Engineer: The target is a head-tail adaptor protein: MYKLNRRITINRYTTSLNEFGGLVSVLTGSWSKWADAEQRDGSTAKSYDQNQWTYDQNFVLRYERERPTRSNDVIEYESQFYKINSIQIRTEGAKSFEYIKATKLDESINSDAPMDTGNIKVYNYIAEGGEYQFTYNGLVGKNVFGAFKDGIQYLVITSGSPVGKDVLYNSATGEFTWGAYFEQNEVATILYY

The starting design is a 63-residue minibinder: SERAFQRLARILASVLKQLNKQGASREETIRIIRFLARYFRKQGVAVNAFLDGNQLFIYPRKQ

Backbone model:
Amino acid sequence: MYKLNRRITINRYTTSLNEFGGLVSVLTGSWSKWADAEQRDGSTAKSYDQNQWTYDQNFVLRYERERPTRSNDVIEYESQFYKINSIQIRTEGAKSFEYIKATKLDESINSDAPMDTGNIKVYNYIAEGGEYQFTYNGLVGKNVFGAFKDGIQYLVITSGSPVGKDVLYNSATGEFTWGAYFEQNEVATILYY
Amino acid sequence: SERAFQRLARILASVLKQLNKQGASREETIRIIRFLARYFRKQGVAVNAFLDGNQLFIYPRKQ
């Protein structure tokens, strides 16, 4: 029996493919729907090959031909996030329903939460346009582990002439010399400790 | 803004790759991602994120 009396949010992500190898999925769509939501009984034992308990959540919602739920969507329900394990579509009379089995995602990173950074720091430089170097005194004698121009990673070198996607870091002066000139309003980001 | 958000997403992707290559722990990875998210918050990019394996899902945070 489907009451469809719980409110869920379907969050849709697009994964950015970049040459640098990390997988980051960015929210590109979000909409709410009425659903049945039933938490799986925690008494279900795992097979011998899996020694972990998993929390499962079942959702039942109307199938909408215009915007069906996809297996790579993420469900938000009662301030928790769930990845979709399976979607089964069943027609019951004149109506179709999506039966979704989902697993709770238990880690959340919040930009407003109190921060424990250790000693990692960030410097942003906003370019005027036409320059190829900048200096920041706060980067004297630091360990630079990342340099980016508008998020595109540059290789940090400490000797030689930077070409292409290189940036020369002089730790004695805090000077960065880039292999390509900046355009106006490009942002260089330096990660250091 | 959208430009700042895309800049953050590209930086996080590169950082994740570097941390995976260095064998960083899950705790260390989360701490660095949280630091970057917090730093960009000062520039008007408020986000929430979760890490599922080696994939980071990010979304805008409501004010």

How does it sit?

Analyst: It has no reliable placement on the target. All structures and binding outcomes here are computed predictions, not assay measurements.

Engineer: What does Q18I+F50R do to the binder?

Analyst: This mutant is superior by the score and becomes the running best. A pose emerges, with I18 in helix 1 against target F145, and R50 in strand 1 against target F81 and S108. Isoleucine plausibly suits an aromatic neighbour better than polar glutamine, but either edit could be responsible.

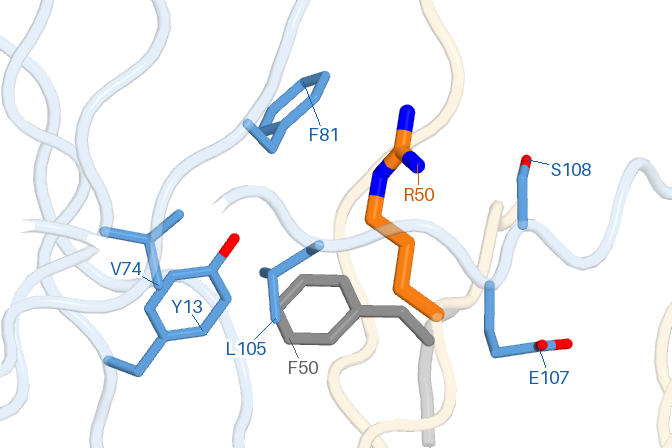
F50R, old side chain gray and new orange, with target residues including F81 and S108 in blue. Dashes in these pictures mark polar contacts in a single prediction; the text follows the consensus of the predictions, so the two can differ.

Engineer: And adding V15L+L51F?

Analyst: Inferior by the score, so neither stays. In helix 1, residue 15 trades target F145 for L191. F51 meets target I109 more fully, but neighbouring binder D52 leaves target L105, suggesting the extra bulk shifts the fit.

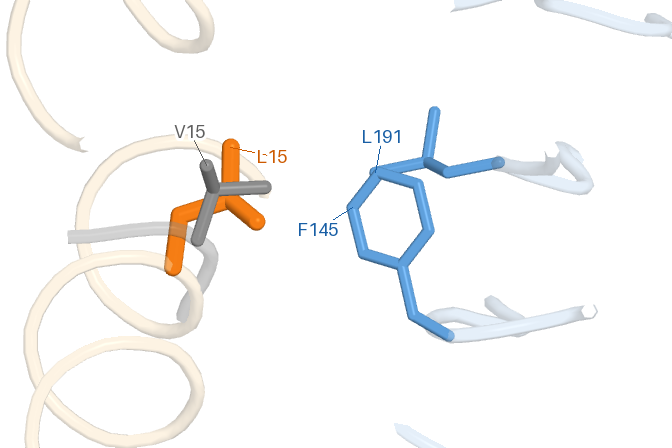
V15L with target F145 and L191.

Engineer: What about R7L+N54W?

Analyst: It is inferior by the score, and its pose is uncertain. R7 in helix 1 has a salt bridge to target D150 that leucine cannot make, while loop residue N54 only grazes target L23. The lost charge may matter.

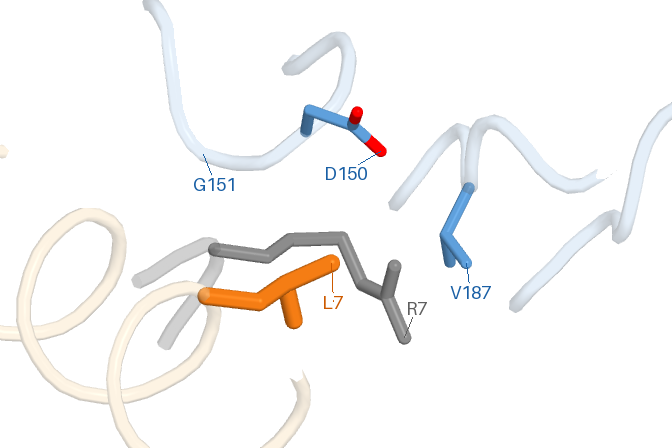
R7L with target D150, G151 and V187.

Engineer: How does S14G+N48D fare?

Analyst: Far superior by the score, it is the new running best. Glycine loosens residue 14's contact with target F148, and D48 in strand 1 just brushes target I109 and S111. Elsewhere, binder K17 gains a salt bridge to target E19, binder I18 reaches target Q153, and binder R34 hydrogen-bonds to target N110's backbone. Perhaps the helices settle differently.

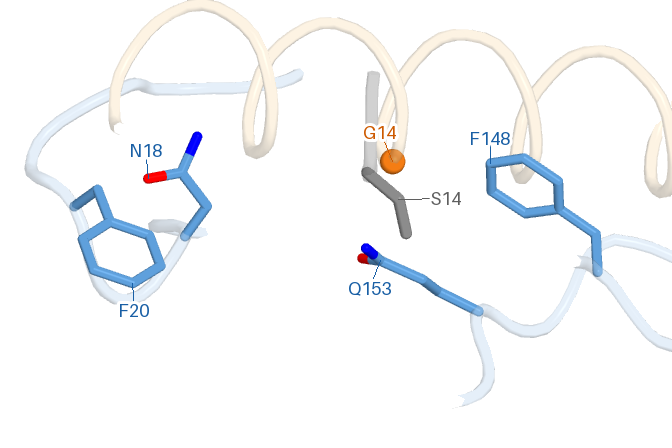
S14G with target N18, F20, F148 and Q153.

Engineer: And L19M+L51V?

Analyst: That mutant is inferior by the score. M19 keeps helix 1's contact with target F145, but the shorter valine hardly reaches target I109, and binder K17 loses its salt bridge. Leucine may be the best-fitting size tried at 51.

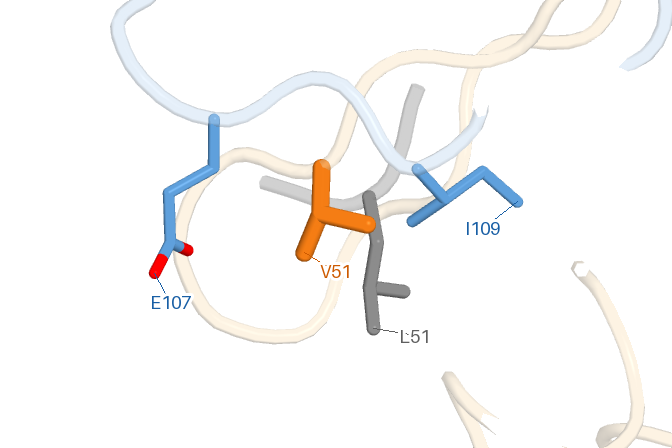
L51V with target E107 and I109.

Engineer: What happens with I11Y+R34L?

Analyst: It is far inferior by the score, with no dependable pose. I11 nestles against target F148, G151 and T189, where tyrosine may not fit. In helix 2, leucine cannot replace R34's hydrogen bond to target N110.

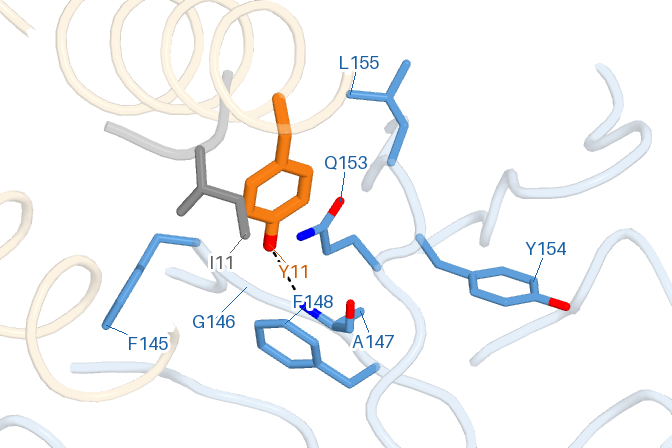
I11Y with target F145, F148 and Q153.

Engineer: I18R+Q55I?

Analyst: By the score, far inferior. R18 still touches target F145, even bonding to its backbone, but brings charge to a hydrophobic spot. In strand 2, I55 keeps target L23 but forfeits the hydrogen bond to target S25. Either could be costly.

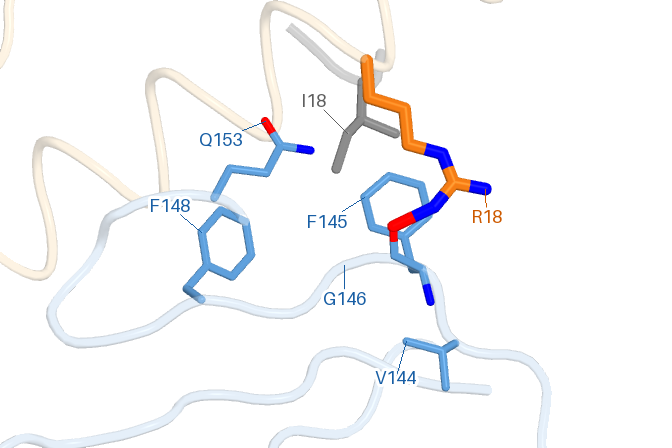
I18R with target F145 and Q153.

Engineer: How about Y39G+Q55Y?

Analyst: This one is far inferior by the score and cannot be placed reliably. Glycine removes the ring resting on target V122 and may loosen helix 2. Tyrosine at 55 may not reproduce glutamine's bond to target S25.

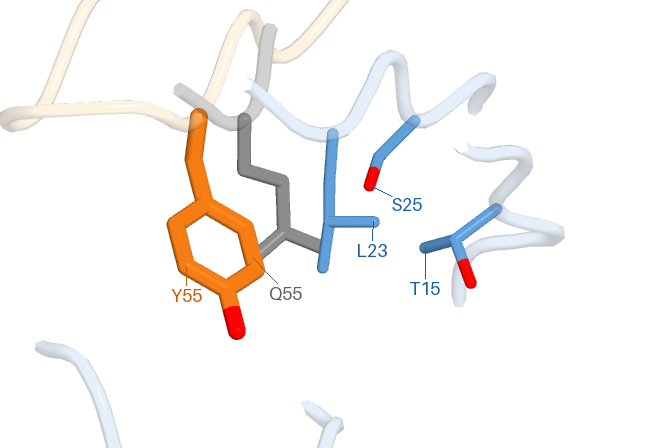
Q55Y with target T15, L23 and S25.

Engineer: And A13M+F35Y?

Analyst: It is inferior by the score. M13 touches target V24 as alanine does, and Y35 keeps target T117 and I120, adding a hydrogen bond to the latter's backbone. However, binder R38, also in helix 2, loses hold of target S111, which may outweigh that gain.

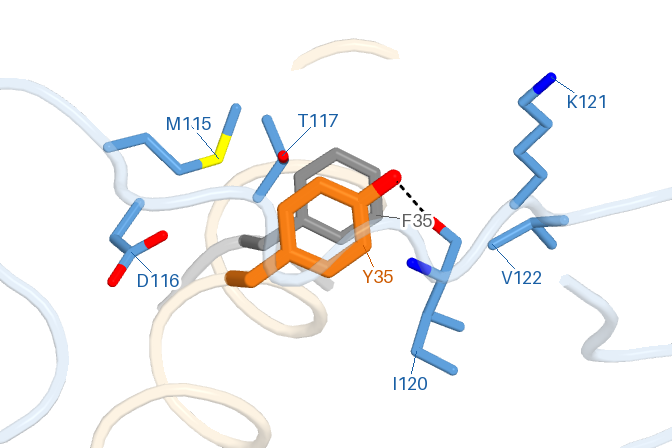
F35Y with target T117, I120 and V122.

Engineer: What does K17E+R50Q give?

Analyst: About a tie by the score, so the running best stands. E17 gives up the salt bridge to target E19 and lies along target F20, G21 and G22. Q50 retains its packing and hydrogen-bonds to target S108, while new bonds form to target S111. Gains and losses may cancel.

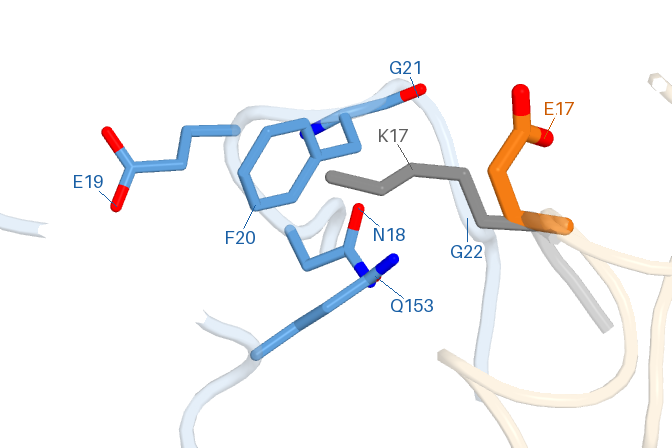
K17E with target E19, F20, G21 and G22.

Engineer: R26L+R38L?

Analyst: The mutant is far inferior by the score. Both sit in helix 2, where residue 26 has no consistent target contact either way. R38 hydrogen-bonds to the backbone of target S111 and A113, whereas leucine only skims S111, making that edit the likelier cause.

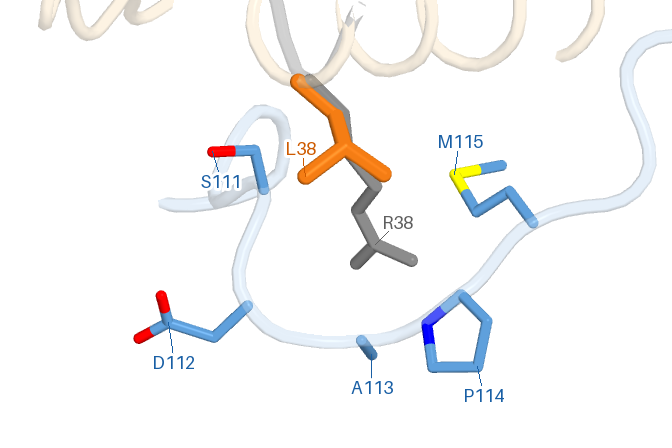
R38L with target S111, A113 and M115.

Engineer: What about R10L+F35G?

Analyst: Far inferior by the score, without a trustworthy pose. Helix 1 loses the arginine that bonds to target D150's backbone, and helix 2 loses the ring covering target T117 and I120. The effects cannot be separated.

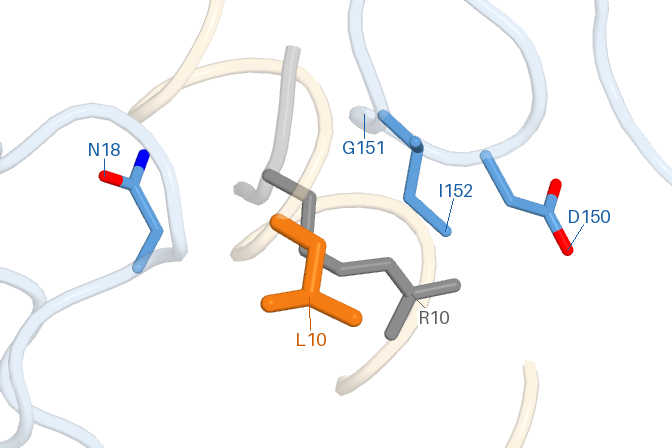
R10L with target D150 and G151.

Engineer: And F57Q+K62Y?

Analyst: By the score it is far inferior. F57 in strand 2 lies against target Y13, S25 and V74, while glutamine scarcely reaches S25, probably leaving a hydrophobic patch uncovered. Loop residue 62 also loses its salt bridge to target E76.

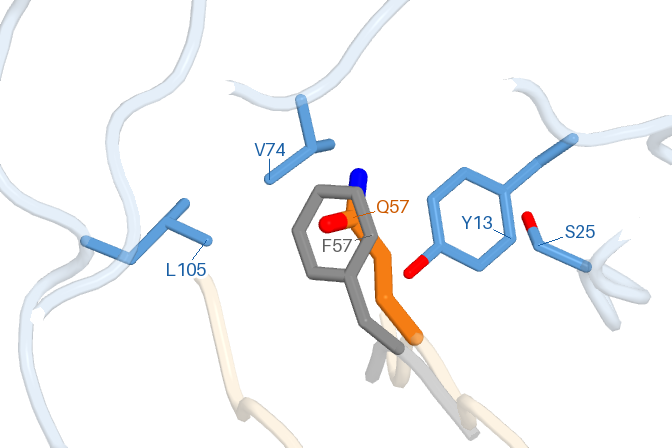
F57Q with target Y13, S25 and V74.

Engineer: How does R3H+R50Y do?

Analyst: It comes out inferior by the score. In helix 1, H3 replaces a salt bridge to target D150 with a hydrogen bond. Y50 adds target V74 and L105, but binder K17's salt bridge and binder R34's bond to target N110 disappear. Broader packing apparently does not compensate.

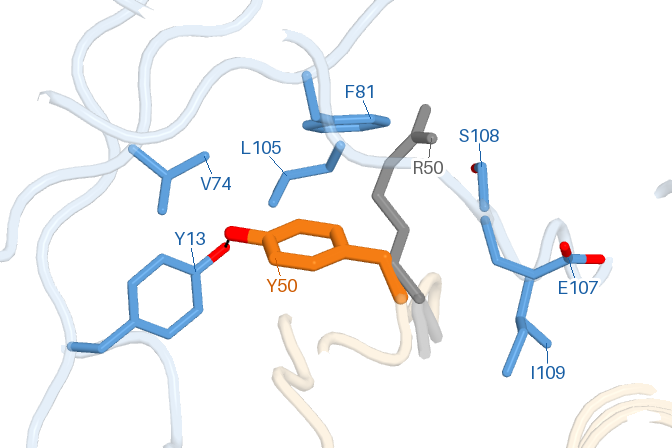
R50Y with target V74, F81, L105 and S108.

Engineer: L16Y+A37L?

Analyst: Far superior by the score, this becomes the running best. Two glancing contacts fill out: Y16 in helix 1 rests on target G22 and V24, and L37 in helix 2 on target I109 and N110. Binder R26 also gains a salt bridge to target D106, though binder K17 loses its own. The larger side chains probably fill spare room, but neither can be credited alone.

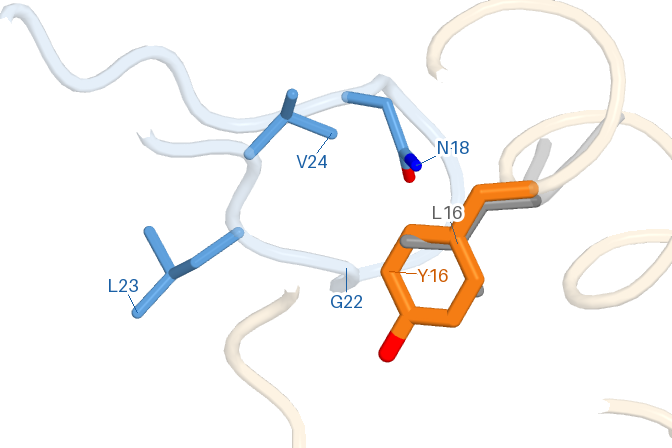
L16Y with target G22, L23 and V24.

Engineer: And A13M+K17H?

Analyst: Roughly level by the score, so neither is kept. M13 stays on target V24. H17 adds hydrogen bonds to target E19 and Q153, while binder N54 loses its packing against target L23. Both edited positions seem tolerant.

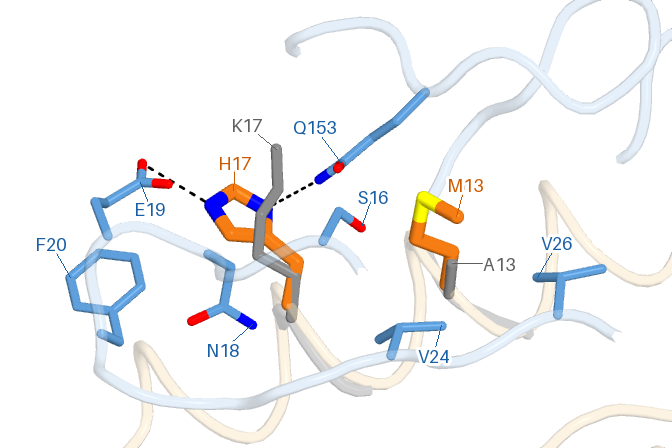
A13M+K17H with target E19, F20, V24 and Q153.

Engineer: Which design is best overall?

Analyst: The one carrying S14G+L16Y+Q18I+A37L+N48D+F50R. It is far superior to the start by the score, with a confident predicted interface. Its sequence is: SERAFQRLARILAGVYKILNKQGASREETIRIIRFLLRYFRKQGVAVDARLDGNQLFIYPRKQ

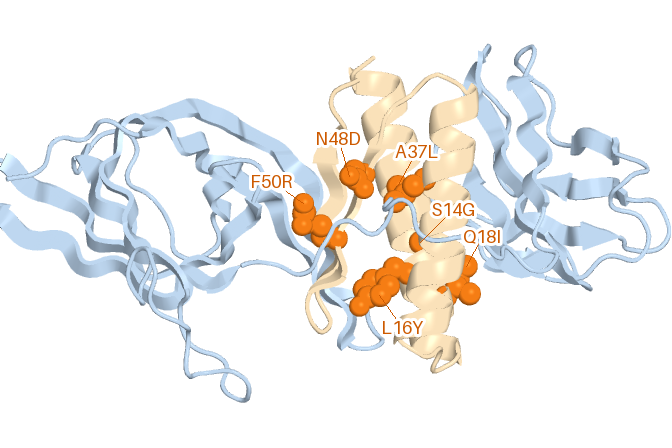
The whole final complex, target pale blue and binder pale orange, with side chains changed from the start as orange spheres.

Engineer: So what does this target want from a binder?

Analyst: The predictions favor hydrophobic packing bordered by polar anchors. On helix 1, aliphatic I11, V15, I18 and L19 cover target F145 and F148, aromatic Y16 meets target V24, and arginines at 7 and 10 face target D150. On helix 2, aromatic F35 and Y39 cover the patch around target I120 and V122, L37 meets target I109, and R38 donates hydrogen bonds to the target's loop backbone.

The binder's strands pair backbone to backbone with the target, A49 with target I109, and L56 and I58 with target L23, S25 and L27. Alongside, the predictions favor a ring at 57, a hydrogen-bonding glutamine at 55, and a long polar side chain at 50. G14 and D48 are favored as a pair, while 13 and 17 appear flexible.

They disfavor swapping the anchoring arginines for leucine, stripping interface rings, enlarging 11 or putting charge at 18. Since every mutant pairs two edits, each single-position preference remains an inference.